# Designing a minibinder for the Clp R domain of ClpB

The target is the Clp R domain of the chaperone protein ClpB from Chlamydia caviae.

Target sequence: MDKISDAVSEALEKAFELAQSAKNPYVSENHFLKCLLENTESLFYLIIKDIHNNPKLLTSAVDEALSLEPSVIEGSAMPKPSPGLQSLLLDAKQEAKDLGDEYLSGDHVLLAFWKSNKEPFASWKKTVKISLDDLKKLIINIRRG

Starting minibinder: MIDLEGKTLEELKAELERLRPEMTPEDFVEYLQVQIFGPDPVKDLRDFLDRGARRRARRRAAR

Backbone model:
Amino acid sequence: MDKISDAVSEALEKAFELAQSAKNPYVSENHFLKCLLENTESLFYLIIKDIHNNPKLLTSAVDEALSLEPSVIEGSAMPKPSPGLQSLLLDAKQEAKDLGDEYLSGDHVLLAFWKSNKEPFASWKKTVKISLDDLKKLIINIRRG
Amino acid sequence: MIDLEGKTLEELKAELERLRPEMTPEDFVEYLQVQIFGPDPVKDLRDFLDRGARRRARRRAAR
């Protein structure tokens, strides 16, 4: 019933690998955001590019935020989902439910980020000249196409 | 292999921590899906751990 799309699943797998490689104890929403932006053929990325001409501004801000994540110097602790990542996914689940969708996909994740007001996304959002209502209309139009 | 039937949530979490170094990216995503969409925390965690144990047993048998 409740399922995660292939593109979102892949981004989460890559986020785990990213945190593991950096020896971060948590897979955060910023690890996830980085991996969503790296798949330039994904629904998430295509919406971002459609609403802002330079997606690299967001990617650069995310890379800076990731550089500040703590690293485990000793031991072999494998990363676990951060509270922020879990909250984001619960919010995205609610967005999918509100739209009557069976699958959690990139548009629901974007709406969750948009509403969360967390950095670095919040500052990047201020550079985008559309409203939440405009974003929702765009998402509905893309789904019909 | 530990018998997971009748384990408390705390015991199941301890088993999860023992297995965490062996988790693959795919296991991580399955865990998140269970945590986000699962209605019964104890049953869902047990079932996740059982599925993982069966996968590891199959890999050992295929060796």

All structures and binding effects here are computed rather than measured, and could be mistaken.

## 1. Candidate V34E

Problem: The binder's V34, in helix 2, makes no lasting target contact. Is predicted binding impaired by V34E?

Solution: Yes, it is impaired, so the starting design remains the running best. E34 does not engage the target either, leaving the loss unexplained by contacts.

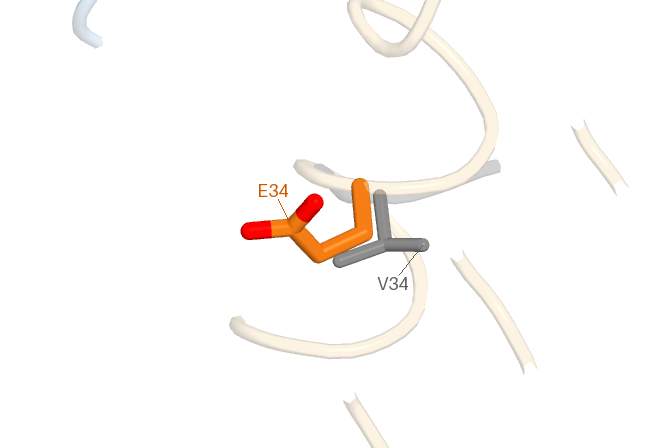
V34E, with the old side chain gray and the new one orange; target residues would be blue, but none is close enough to draw. In every panel, a dashed line is a polar contact in that particular model; some don't hold up in repeat predictions, and the text doesn't count them.

## 2. Candidate P21K/M23F/P25K

Problem: The binder's P21 (helix 1) grazes target M78, M23 (loop) grazes target F16 and M78, and P25 (helix 2) rests on target E13, F16 and E17. Is it correct to expect P21K/M23F/P25K to outperform the running best?

Solution: Correct; predicted binding improves, and all three mutations carry forward. K21 and F23 keep the same faint contacts, while binder F37 gains target M1. K25 retains the proline's partners and adds a salt bridge to target E17. Lysine plausibly suits this acidic patch, though no mutation is tested alone.

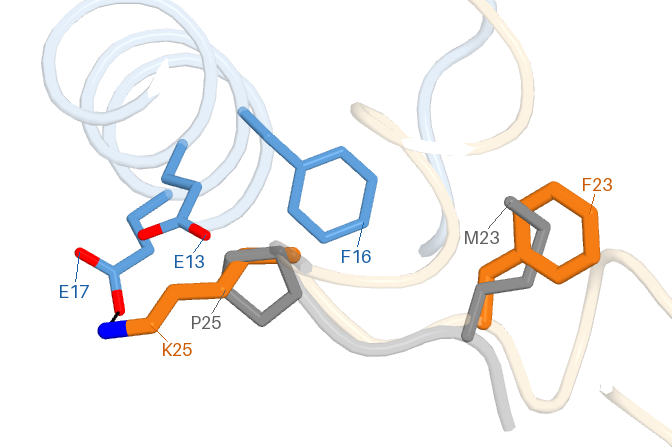
P25K and M23F with target E13, F16 and E17.

## 3. Candidate Q35L

Problem: The binder's Q35, in helix 2, only brushes target Q86. Would Q35L bind more weakly than the running best, or more strongly?

Solution: More weakly, the prediction says, so Q35 stays. L35 does pack against Q86, but a leucine cannot hydrogen-bond with that polar side chain and may be a poor neighbour for it.

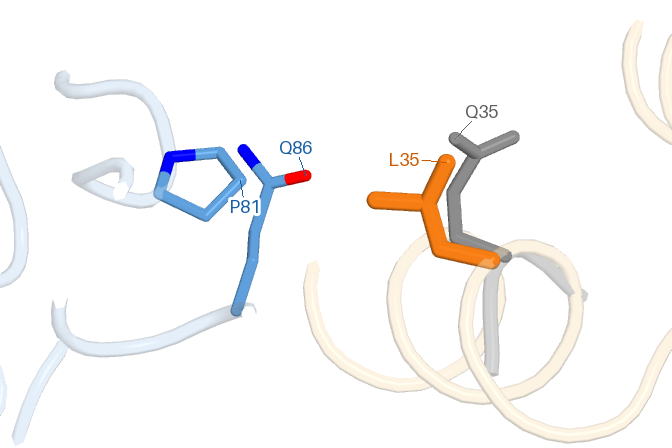
Q35L with target P81 and Q86.

## 4. Candidate E17W/F28L/F37Y

Problem: The binder's E17 (helix 1) forms a salt bridge with target K80. In helix 2, F28 lies against target F16, V27 and P81, and F37 against target residues M1 to I4, K93 and L104. Is predicted binding impaired by E17W/F28L/F37Y?

Solution: Yes, severely, and the candidate is dropped. The binder shifts on the target. W17 trades the salt bridge for target G75 to M78, and L28 keeps only F16. Y37 touches M1, L89, L90 and K93 and hydrogen-bonds to the L89 backbone, but leaves I4 and L104. Binder K25 loses target F16 and E17, and binder K13 approaches the similarly charged K80. Several anchors probably fail together, so no single mutation can be blamed.

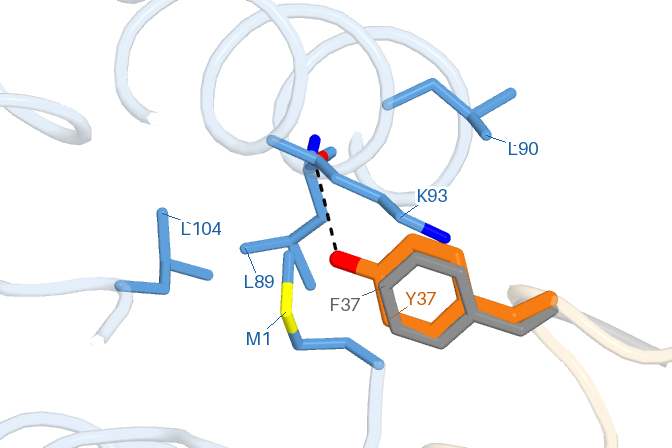
F37Y, with the old binder laid onto the new pose, beside target M1, L89, L90, K93 and L104.

## 5. Candidate R20Q

Problem: The binder's R20, in helix 1, leans on target K80. Is it correct to expect R20Q to outperform the running best?

Solution: No; predicted binding is on par, and R20 stays. Q20 also leans on K80, and binder F23 settles onto target F16. A long polar side chain seems sufficient here, with or without a charge.

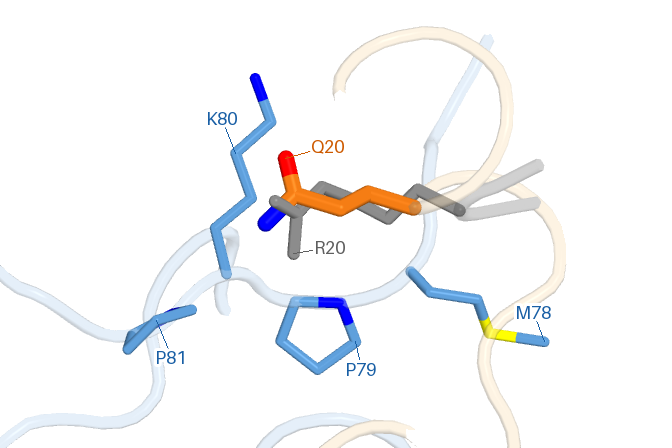
R20Q with target M78, P79, K80 and P81.

## 6. Candidate V34E, in the new background

Problem: The binder's V34 still has no lasting target partner in the running best. Would V34E now give weaker binding, or stronger?

Solution: Much weaker, by prediction, so valine stays. E34 again finds no partner. Binder F23 and L49 gain packing on target M78, but R20 loses target K80 and F37 loses target M1. Two losses with this mutation suggest an indirect cause, perhaps a charge disturbing the binder's own helix packing.

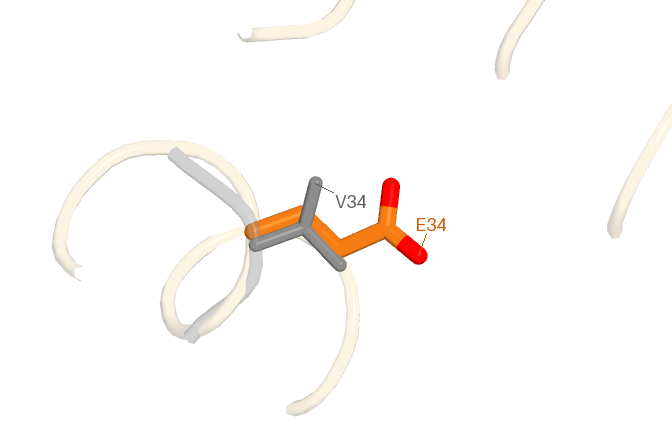
V34E, with no target residue close enough to draw.

## 7. Candidate F37L

Problem: The binder's F37, in helix 2, spans target M1, D2, K3, I4, K93 and L104. Is predicted binding impaired by F37L?

Solution: It is, so phenylalanine is retained. L37 touches K93 and L104, and its backbone hydrogen-bonds to K93, but the target's first four residues are lost. Leucine is hydrophobic yet probably too small to cover the same surface.

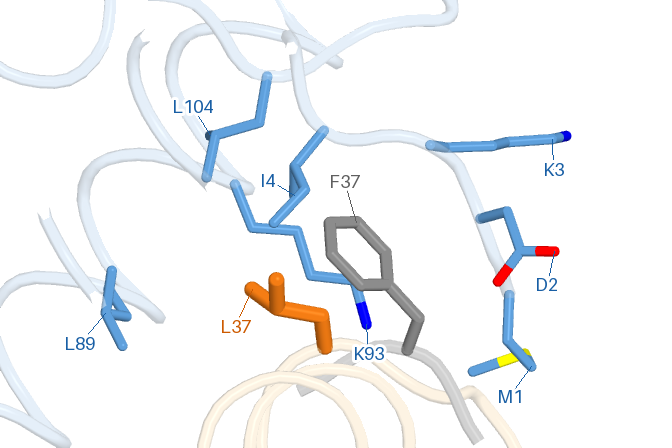
F37L with target M1, D2, K3, I4, L89, K93 and L104.

## 8. Candidate R18E

Problem: The binder's R18, in helix 1, has no steady contact with the target. Is it correct to expect R18E to outperform the running best?

Solution: No; the two are predicted to bind about equally, and R18 remains. E18 also stays clear of the target, which likely explains why reversing the charge matters so little.

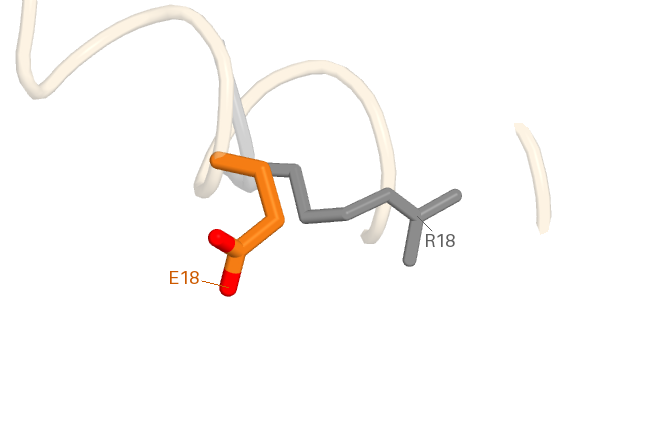
R18E, with no target residue near enough to show.

## 9. Candidate T24W

Problem: The binder's T24, in the loop before helix 2, lightly touches target F16. Would T24W bind more weakly than the running best, or more strongly?

Solution: Far more weakly, according to the prediction, and it is discarded. No reliable binding arrangement emerges, so new contacts cannot be assigned. Tryptophan may be too bulky here, or the threonine may be needed to cap the start of the helix.

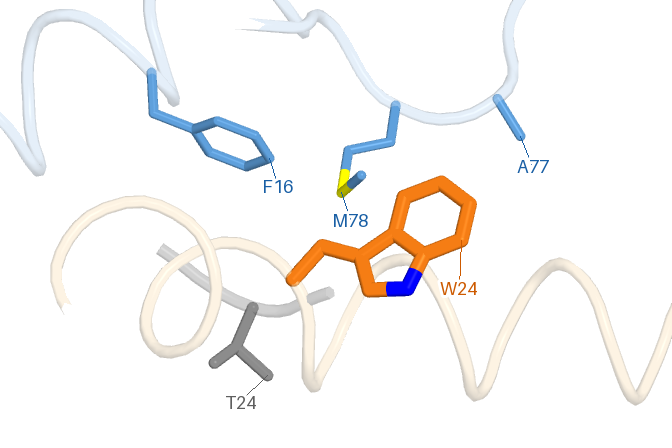
T24W with target F16, A77 and M78.

## 10. Candidate E17K/F23Y/Y31L

Problem: The binder's E17 pairs with target K80, its loop residue F23 skims target F16 and M78, and Y31 (helix 2) rests on target P81. Is predicted binding impaired by E17K/F23Y/Y31L?

Solution: Yes, and none of the three is kept. Y23 packs more fully on F16 and M78, but neither K17 nor L31 holds a target contact. Losing both a salt bridge and an aromatic ring against proline may outweigh that gain, though their effects cannot be separated.

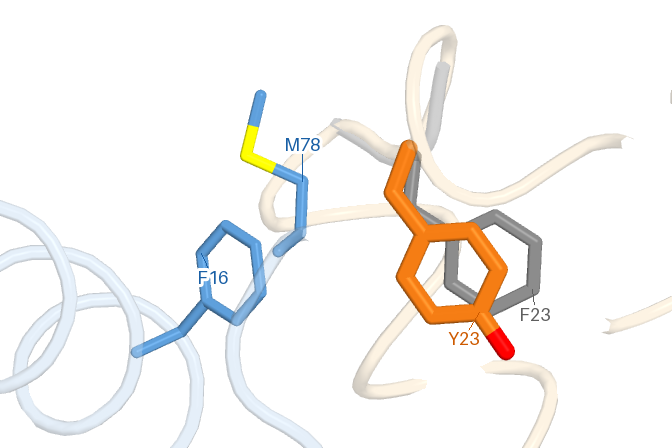
F23Y with target F16 and M78.

## 11. Candidate R20L/F23M/Q33I

Problem: The binder's R20 lies along target K80, F23 skims target F16 and M78, and Q33 (helix 2) meets target I4. Is it correct to expect R20L/F23M/Q33I to outperform the running best?

Solution: No; predicted binding is far worse, and the running best stands. L20 only grazes M78 and K80, M23 remains a faint contact, and I33 still meets I4. Binder F37 loses target M1. Leucine's shorter reach may contribute, but these modest changes do not explain so large a drop.

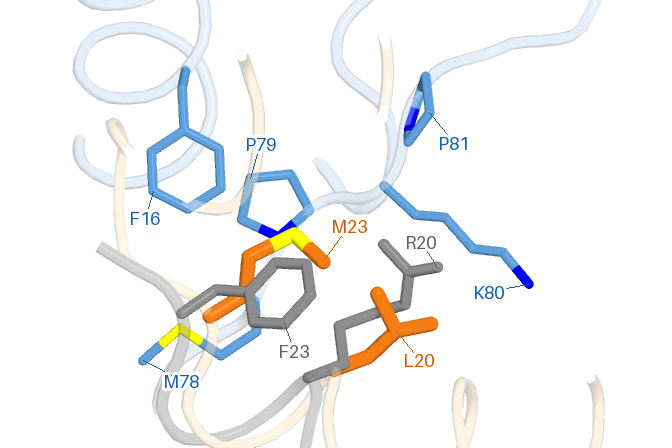
R20L and F23M with target F16, M78, P79, K80 and P81.

## 12. Candidate K21R

Problem: The binder's K21, in helix 1, makes glancing contact with target M78. Would K21R bind more weakly than the running best, or more strongly?

Solution: Probably neither; the predictions are roughly equal, so K21 stays. R21 makes the same glancing contact, and this peripheral spot apparently accepts either long, positive side chain.

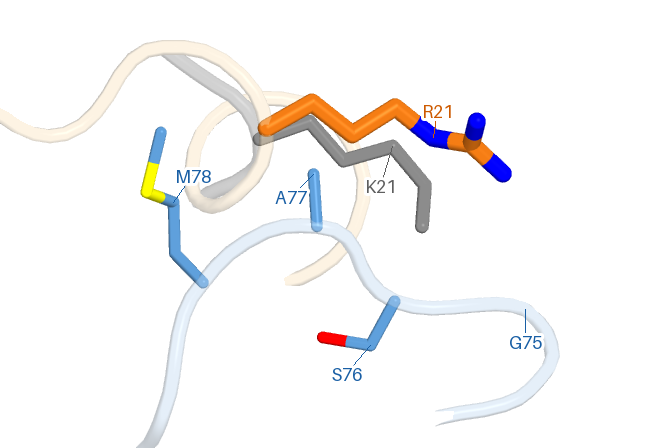
K21R with target G75, S76, A77 and M78.

## 13. Candidate G52L

Problem: The binder's G52, in helix 3, makes no lasting target contact. Is predicted binding impaired by G52L?

Solution: Not at all; it is enhanced, and G52L joins the running best. L52 has no steady target partner, and binder F37 even loses target M1, so contacts do not explain the gain. Leucine favors a helix more than flexible glycine does and may steady the binder's fold.

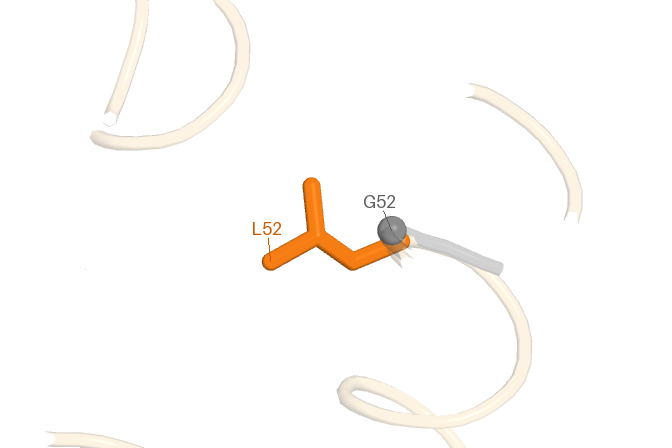
G52L, with no target residue close enough to draw.

## 14. Candidate F37K

Problem: The binder's F37 now contacts target D2, I4, K93 and L104. Is it correct to expect F37K to outperform the running best?

Solution: No; it underperforms in the prediction, and F37 stays. K37 only brushes D2 and K93. Binder R20 and Q35 gain hydrogen bonds to the target's M78 backbone and Q86, respectively, but binder E17 loses its salt bridge and I36 its packing on target K93. A flexible, charged chain seems a poor substitute for a ring against nonpolar I4 and L104.

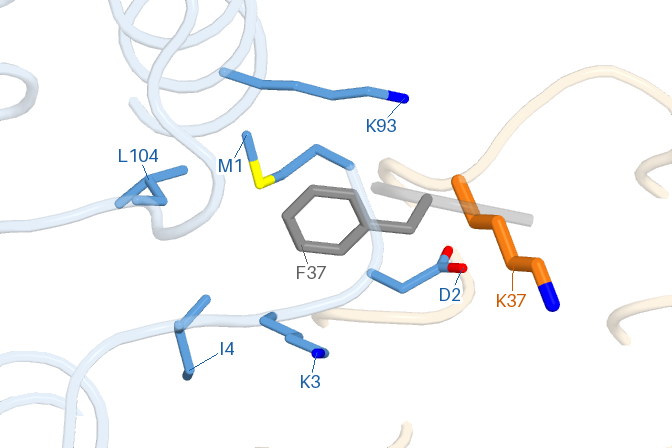
F37K with target M1, D2, K3, I4, K93 and L104.

## 15. Candidate R56I

Problem: The binder's R56, in helix 3, has no steady target partner. Would R56I bind more weakly than the running best, or more strongly?

Solution: More strongly, the prediction says, so R56I carries forward. I56 makes no lasting target contact either, so any benefit is presumably indirect. Removing one charge from this arginine-rich helix might ease repulsion within the binder.

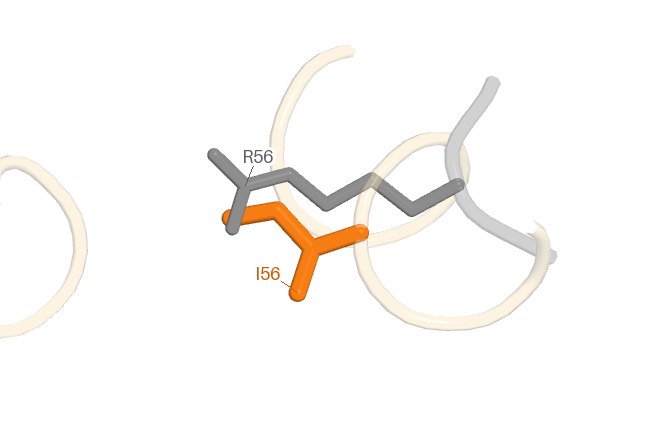
R56I, with no target residue near enough to show.

## 16. Candidate V29I

Problem: The binder's V29, in helix 2, sits against target L12 and E13. Is predicted binding impaired by V29I?

Solution: Yes, greatly, so V29 stays. I29 touches the same two residues, so the contacts alone do not account for the loss. The fit may be too snug for one extra carbon.

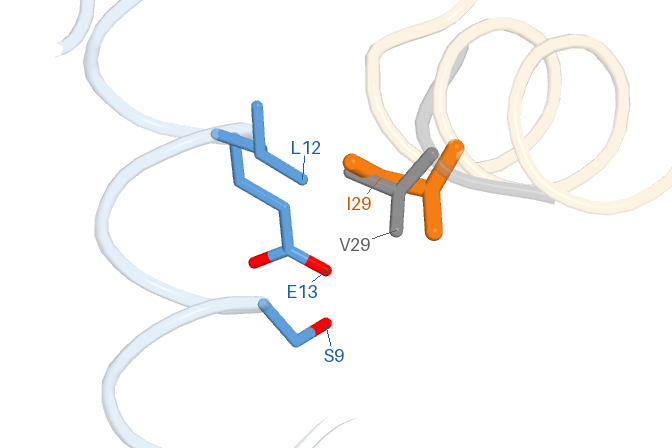
V29I with target S9, L12 and E13.

## What this target wants from a binder

The best design is candidate 15, which carries P21K/M23F/P25K/G52L/R56I. It is predicted to bind far better than the starting design, with a confidently modelled interface.

Final sequence: MIDLEGKTLEELKAELERLRKEFTKEDFVEYLQVQIFGPDPVKDLRDFLDRLARRIARRRAAR

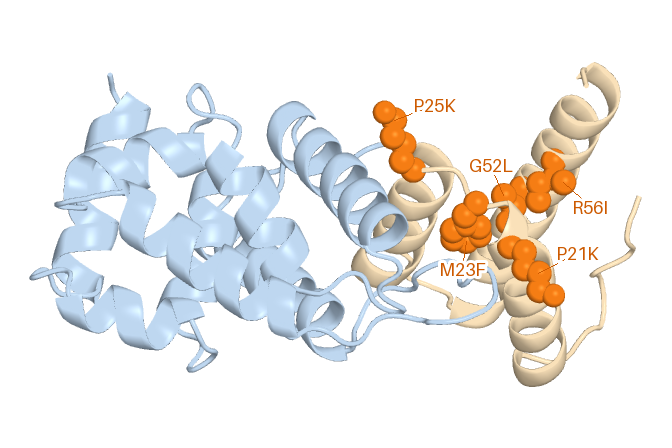
The whole final complex, with the target pale blue, the binder pale orange and the side chains that differ from the start as orange spheres.

The predictions favor a largely hydrophobic face on binder helix 2. Aromatic F28 covers target F16, V27 and P81, and Y31 also rests on P81. Small V29 fits against target L12 and E13. L32 and I36 together cover target L12, P81, L89, L90 and K93, though neither is varied here. Position 37 does best with phenylalanine, against target I4, K93 and L104.

Around that face, the favored design has complementary charges: binder K25 pairs with target E17, and binder E17 with target K80, although neither pairing is tested alone. Position 20 accepts arginine or glutamine beside target K80. Away from the interface, leucine at 52 and isoleucine at 56 improve predicted binding.

The predictions argue against enlarging V29, placing tryptophan at 24, glutamate at 34 or leucine at 35, and replacing the ring at 37 with leucine or lysine.